The surface covered by this minibinder is a patch of β-strands and adjoining loops on a YmaF family protein from Bacillus, where aromatic and aliphatic side chains mix with polar ones.

Target sequence: MTKYNDYRFPPSHSHYVGGSTLFSLGHSHTFETFTFPVNGSSTDGHVHTFAVVTSMANGHHHHVEGTTGPAIPMPDGSHYHEVLGETKNRPFIHKGNIHLPVPYPIHYHEYKGKTGVGIGYEPGWRWRYLLKNKIFLL

Starting binder sequence: QSIDDRFTDEQKRIMLRVMRRQYNILNGGGDSEEDDEFFSLEAFRREPEEKFSILLEMQRAMRQ

Backbone model:
């Protein structure tokens, strides 16, 4: 179960997502993560999903589950995505492996920003390398 | 020489920071049993794709 085999082109990749939520209700949170990988190119309009837990602020965290906008090409052949969304609205804390609600009013925070550029993911790179080596050995 | 390392040193540092942060969140901000070597830049350089895969698995755990 530890191996992810994806032979498709374009290669599998992810993007950094991070920053602060917009300030609202007297506070904000930060989060940073990487998107889940997708096989996509700068021009095919693909999107990524991501999931993360925010920093603690005012004694609580939020879950974030989001979907980026479509790939936006850059002149150098790389790409990025825009992110725009809301945190989940039930504040919580972790107690060990368990999250617990807190006595804080239900609320959410908006976030917006840009991802970093695409970065590689091991299964896509490993299989592309193996295919290249087989071709040259013929 | 080699197929390039697809992660720059700066990308590796960001990945290690994100990975440690997620690990601490999943463990309630408490005791981390991972030693400093596991989260070191040198360990990342030896096996960068493995480290990134572990980060993605932690991320999947946060969806739940």
């Amino acid at each position: 179960m530890t191996k992810y085999n994806d032979y498709r082109f374009p290669p599998s990749h992810s993007h950094y997502v991070g920053g602060s939520t917009l300030f609202s209700l007297g506070h904000s949170h930060t989060f940073e993560t990487f998107t889940f990988p997708v096989n996509g190119s700068s021009t095919d309009g693909h999107v990524h999903t991501f999931a993360v837990v925010t920093s603690m602020a005012n004694g609580h965290h939020h879950h974030v589950e989001g979907t980026t906008g479509p790939a936006i090409p850059m002149p150098d052949g790389s790409h990025y995505h825009e992110v725009l969304g809301e945190t989940k609205n039930r504040p919580f804390i972790h107690k060990g492996n368990i999250h617990l609600p807190v006595p804080y009013p239900i609320h959410y925070h908006e976030y917006k920003g840009k991802t970093g550029v695409g970065i590689g993911y091991e299964p896509g790179w490993r299989w592309r390398y193996l295919l290249k080596n087989k071709i040259f050995l013929l | 020489q080699s197929i390039d390392d697809r992660f720059t040193d700066e990308q590796k540092r960001i990945m290690l920071r994100v990975m440690r942060r997620q690990y601490n969140i999943l463990n309630g901000g408490g005791d981390s049993e991972e030693d400093d070597e596991f989260f070191s830049l040198e360990a990342f350089r030896r096996e960068p794709e493995e480290k990134f895969s572990i980060l993605l698995e932690m991320q999947r755990a946060m969806r739940q």

The binder's first helix lies along target Y16 and the strand from T30 to F34, its third helix covers target F34, F36, P37 and A51 to V53, and its N-terminal loop reaches target I119 and G120. All structures here are modelled, and every verdict on binding is a prediction drawn from those models, with nothing measured. Each mutant is made from, and compared with, the best design so far, which I call the reference. Replacements always refer to the binder.

The way I see it, I25E+L26F is a large loss for predicted binding. In the reference, binder I25 rests against target V53, while binder L26 only grazes target G96 and N97. The mutant cannot be placed reliably, so its contacts are unknown. A carboxylate beside a valine is a plausible problem, but the bulkier phenylalanine could also contribute.

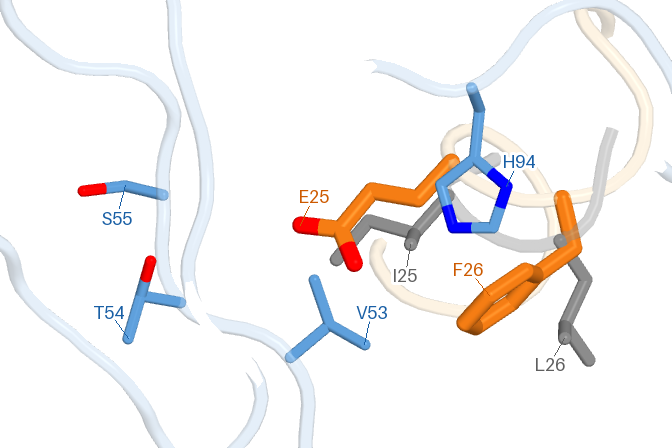
I25E+L26F is laid onto the earlier pose near target V53, T54, S55 and H94, with old side chains gray, new ones orange and target residues blue. In every panel, a dashed line is a polar contact in that particular model; some don't hold up in repeat predictions, and the text doesn't count them.

The predicted affinity conferred by L55V about equals that of the reference. Leucine and valine both meet target F34 from the third helix, so a shorter hydrophobic side chain seems sufficient. Elsewhere, binder R17 settles against target E32 and binder M62 leaves target V53. With no clear gain, L55 stays.

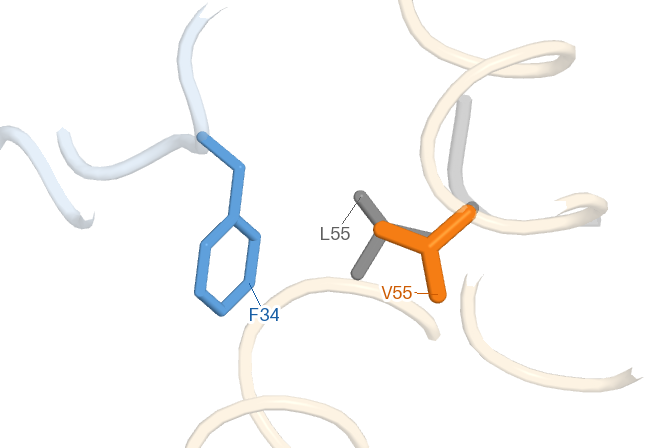
L55V is shown beside target F34.

Modelling R21H+I25M suggests much poorer binding. Binder R21 normally hydrogen-bonds to the side chain and backbone of target T30, lies along F31 and forms a salt bridge with E32. Histidine, shorter and mostly neutral, is unlikely to do all that. However, methionine also replaces the isoleucine facing target V53, and with no trustworthy pose I cannot divide the blame.

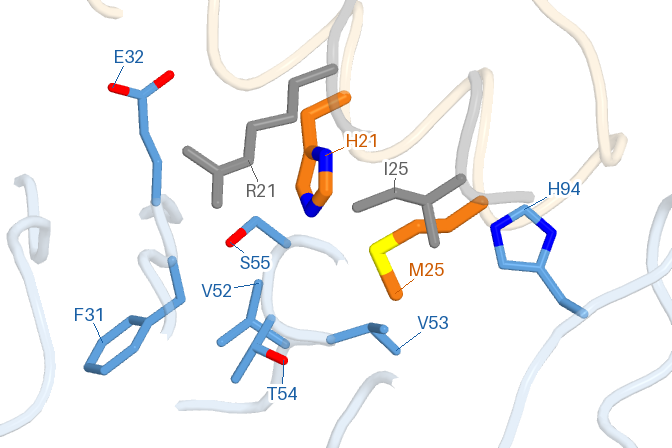
R21H+I25M is shown with target F31, E32, V53 and H94.

As I read the prediction, Q59S+R63L is a gain for binding. Serine keeps the hydrogen bond to target T33 and the contact with F36, giving up glutamine's bond to the F34 backbone. Leucine, just past the third helix, stays on target A51, reaches E65 and loses arginine's contacts with F36 and T49. The pose shifts, and binder F7 leaves target I119. Smaller side chains may let the helix seat better, though neither replacement is tested alone. This mutant becomes the reference.

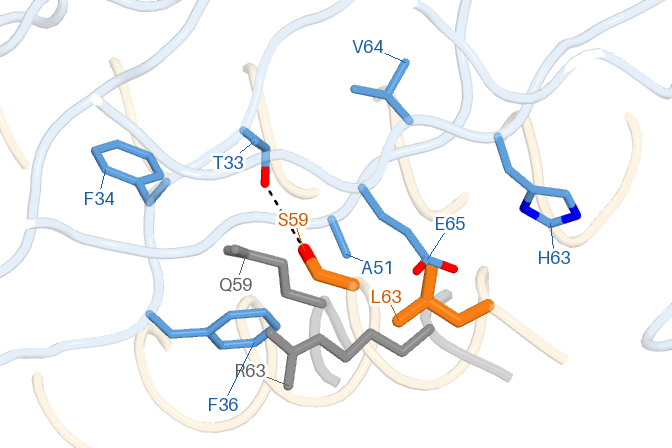
Q59S+R63L is shown with target T33, F34, F36, A51 and E65.

The computed affinity with M62F exceeds that of the new reference. Methionine touches target V53 and makes a backbone hydrogen bond to target H63, whereas phenylalanine spreads across A51, V52 and V53. A broad, rigid ring probably covers this hydrophobic strand better. Binder Q64 now hydrogen-bonds to target H63 and, through the backbone, to E65, while binder R6 loses a bond to the target G120 backbone. M62F is carried forward as well.

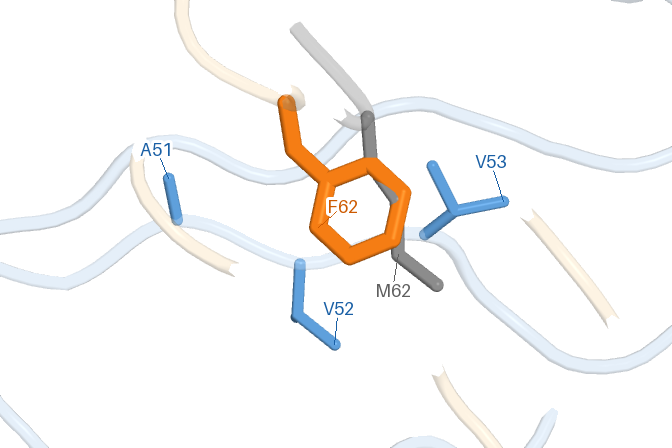
M62F is shown against target A51, V52 and V53.

For Q64Y, the model suggests much poorer binding. The binder's terminal glutamine lies against target H63 and E65, with hydrogen bonds to both, but tyrosine merely brushes E65. I infer that this polar spot suits a slender amide better than a large ring, and Q64 is kept.

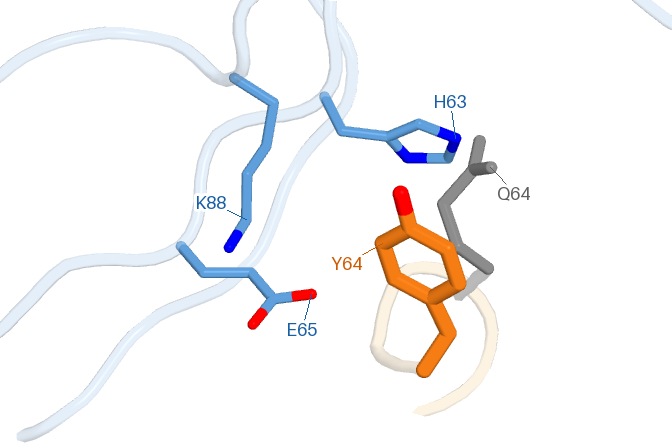
Q64Y is shown near target H63, E65 and K88.

To my eye, A61M is a non-event for predicted binding. Neither side chain makes lasting contact with the target from this position on the third helix, so the added hydrophobic surface apparently has nothing to cover. The alanine stays.

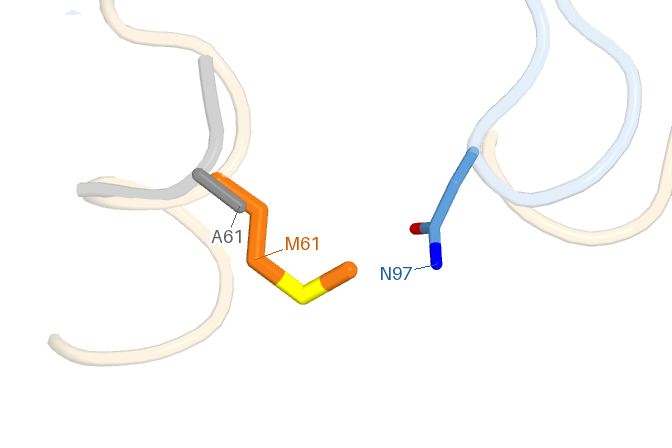
A61M is shown with target N97.

The affinity expected from I14R+N24L trails that of the reference by a wide margin. Arginine still touches target Y16 and F34, as isoleucine does, and binder position 24 stays off the interface with either residue. Binder F7 does lose target G120, but the contacts hardly explain so large a drop. I suspect the cost of putting a charge in isoleucine's snug aromatic niche, without excluding an effect of N24L.

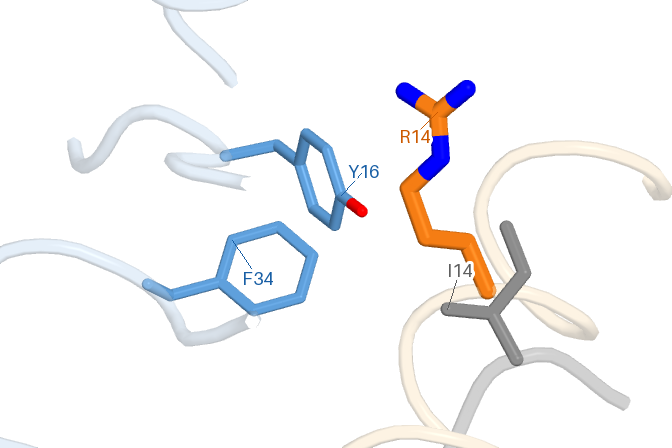
I14R is shown beside target Y16 and F34.

Modelling I3L suggests essentially unchanged binding. This residue in the binder's N-terminal loop has no persistent target contact as either isomer, which fits the outcome. The reference stands.

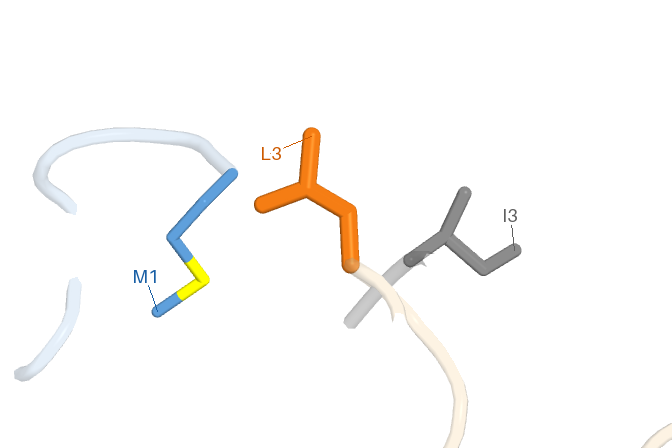
I3L is shown near target M1, with the old binder laid onto the new pose.

In my reading, I25V makes no real difference to predicted binding. In the current reference, isoleucine touches target V53 and H94, with a backbone hydrogen bond to the latter. Valine retains only V53, and binder S59 loses its bond to target T33. A smaller branched hydrophobe appears adequate here, but offers no reason to replace I25.

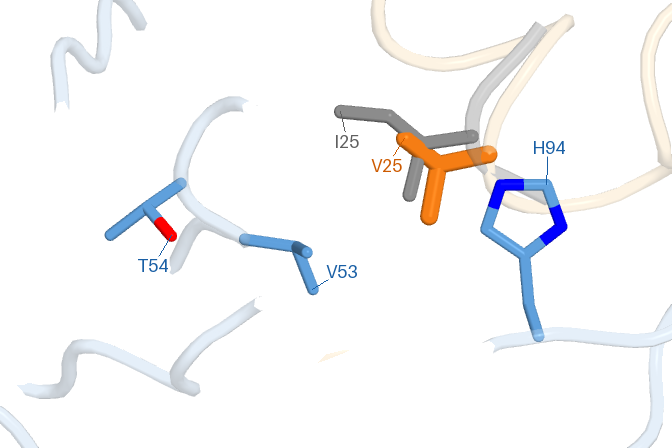
I25V is shown with target V53, T54 and H94.

The modelled affinity with R60M falls below that of the reference. Methionine keeps arginine's contact with target F36 and even adds I135, so lost packing does not account for it. The positive charge may matter, perhaps through attraction to the aromatic ring. R60 is retained.

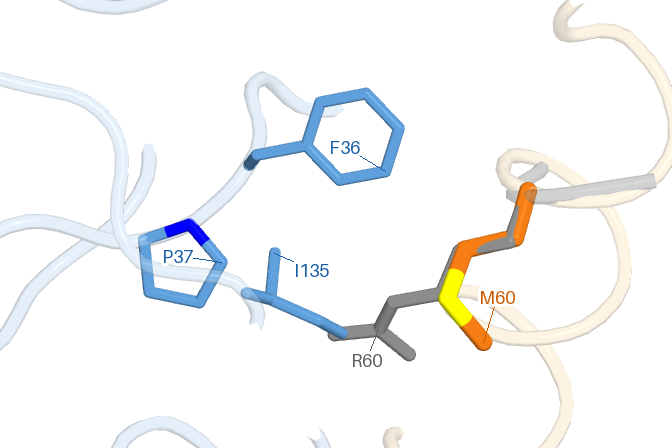
R60M is shown with target F36, P37 and I135.

The calculation for F52H suggests far poorer binding. From the third helix, binder F52 nestles among target S14, F34 and I119. Histidine gives up F34 and I119 and only skims S14, Y121 and P123. The smaller, more polar ring seems unable to fill this largely hydrophobic site.

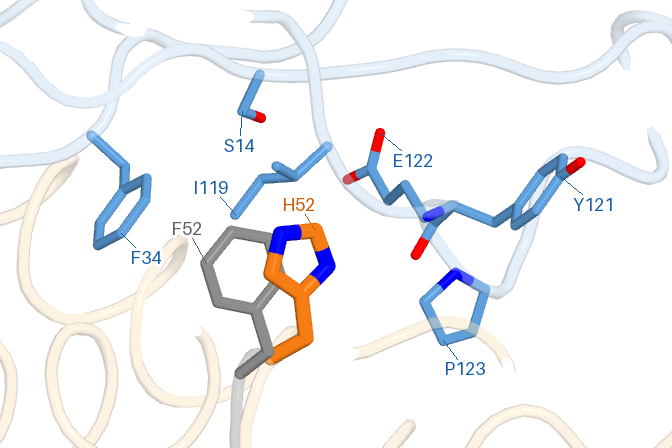
F52H is shown among target S14, F34, I119, Y121 and P123.

I read R6G as a loss for predicted binding. The binder's arginine stretches along the target loop of G120, Y121 and E122, where its charge could complement the glutamate. Glycine leaves just a faint contact with G120, and may also loosen the binder's own loop.

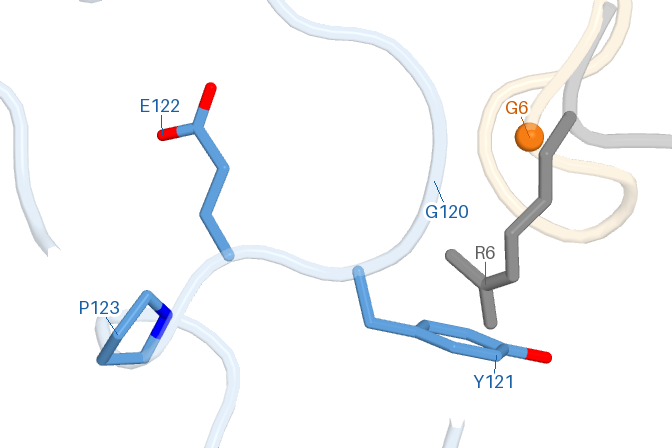
R6G is shown beside target G120, Y121, E122 and P123.

The affinity predicted for I25V+F52W lags far behind that of the reference. Valine here keeps isoleucine's contacts with target V53 and H94, and tryptophan meets target S14, F34 and I119 just as phenylalanine does. Since I25V alone is about neutral, F52W is the likely cause. The contacts do not show why, though the larger ring may fit awkwardly. Taken with F52H, this suggests a site particular about ring size and character.

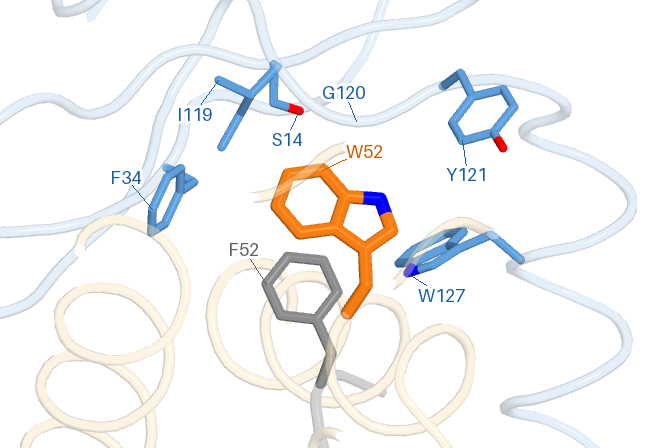
F52W is shown among target S14, F34, I119 and Y121.

Modelling L26M+R60K points to about the same binding as before. Methionine, like leucine, only grazes target G96 and N97, now brushing H94 too. Lysine preserves the contact with target F36. Set beside R60M, this supports a role for positive charge at binder position 60, although lysine is not tested alone. Neither replacement is adopted.

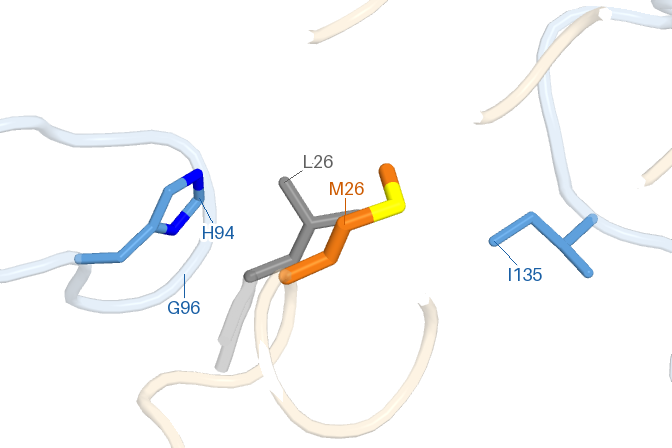
L26M is shown near target H94, G96 and I135.

The way I see the model, Q11D+V18T is a loss for binding. On the first helix, the shorter aspartate all but loses glutamine's contact with target I119. Threonine stays on target E32, T33 and F34 but lacks valine's contact with Y16. Both put more polar groups beside hydrophobic surface, and either could be responsible.

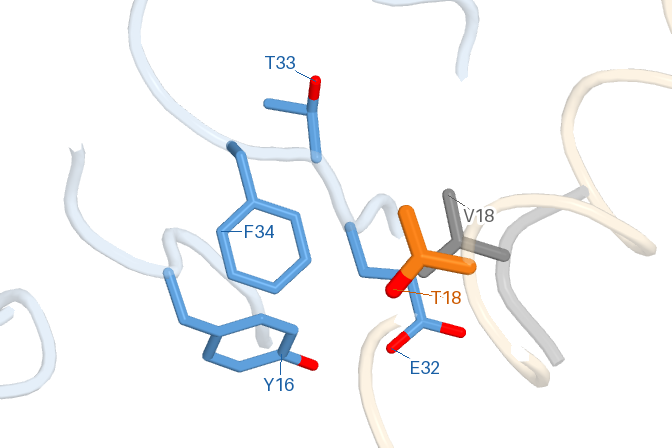
V18T is shown with target Y16, E32, T33 and F34.

The computed affinity conferred by F7S trails that of the reference. Binder F7 lies against target G120, whereas serine makes no lasting contact, and the pose shifts. Glycine leaves its backbone exposed for a flat ring to rest on, which may help position this end of the binder.

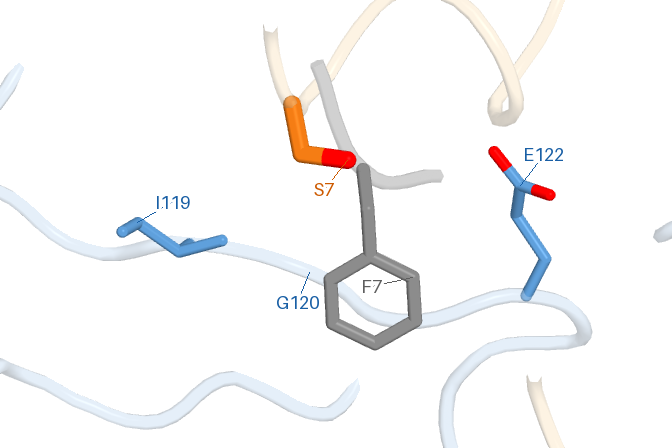
F7S is shown near target I119, G120 and E122, with the old binder laid onto the new pose.

The prediction for R6Q suggests poorer binding. Glutamine gives up arginine's close fit along target G120, Y121 and E122, and only flicks past G120, G124 and W125. As both glycine and glutamine fall short, arginine's reach, its charge or both probably matter.

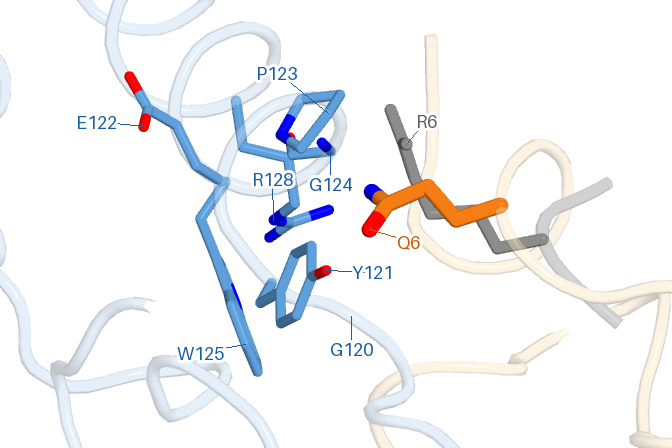
R6Q is shown along the target segment from G120 to W125.

As I see it, R21Q+F62Q is a large loss for predicted binding. Binder Q21 manages a hydrogen bond to target E32, but the salt bridge and the contacts with T30 and F31 are gone. Binder Q62 still touches target A51, V52 and V53, now with a polar amide. Binder F52 also loses target S14 and F34, and binder Q64 its bond to target H63. The disturbance is widespread, and I cannot assign it to one replacement.

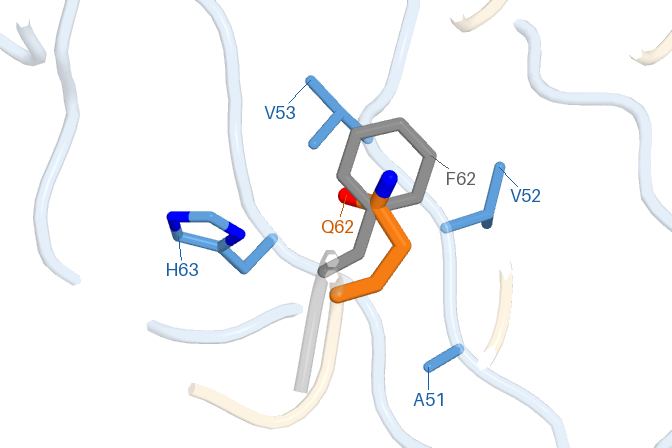
F62Q is shown with target A51, V52, V53 and H63.

The best design overall therefore carries Q59S+M62F+R63L, and it is predicted to bind far better than the starting design, with a confidently modelled interface.

Final binder sequence: QSIDDRFTDEQKRIMLRVMRRQYNILNGGGDSEEDDEFFSLEAFRREPEEKFSILLEMSRAFLQ

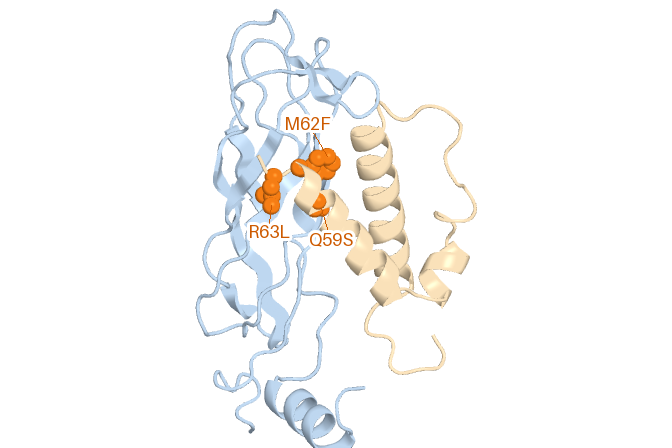
The final complex is shown with the target pale blue, the binder pale orange and the side chains that differ from the start as orange spheres.

For this target, the predictions favor hydrophobic cover over its strands, edged by well-placed polar groups. Around target Y16 and F34, that means nonpolar residues at binder positions 14, 18 and 55, and specifically phenylalanine at 52. Target A51 to V53 is well served by phenylalanine at binder 62, with isoleucine or valine at 25. Serine at binder 59 and leucine at 63 are favored as a pair.

At the edges, the models favor binder R6 and F7 on the target loop around G120, binder Q64 against target H63 and E65, and a positive side chain at binder 60 beside target F36. Binder R21 looks worth keeping for target T30 and E32, although it is only ever changed in combination, as are positions 14 and 18. The predictions argue against polar or charged groups on the hydrophobic patches, histidine or tryptophan at binder 52, tyrosine at 64, and smaller polar residues or glycine in place of R6 and F7. The changes tried at binder 3 and 61, which lack steady target contact, bring no predicted gain.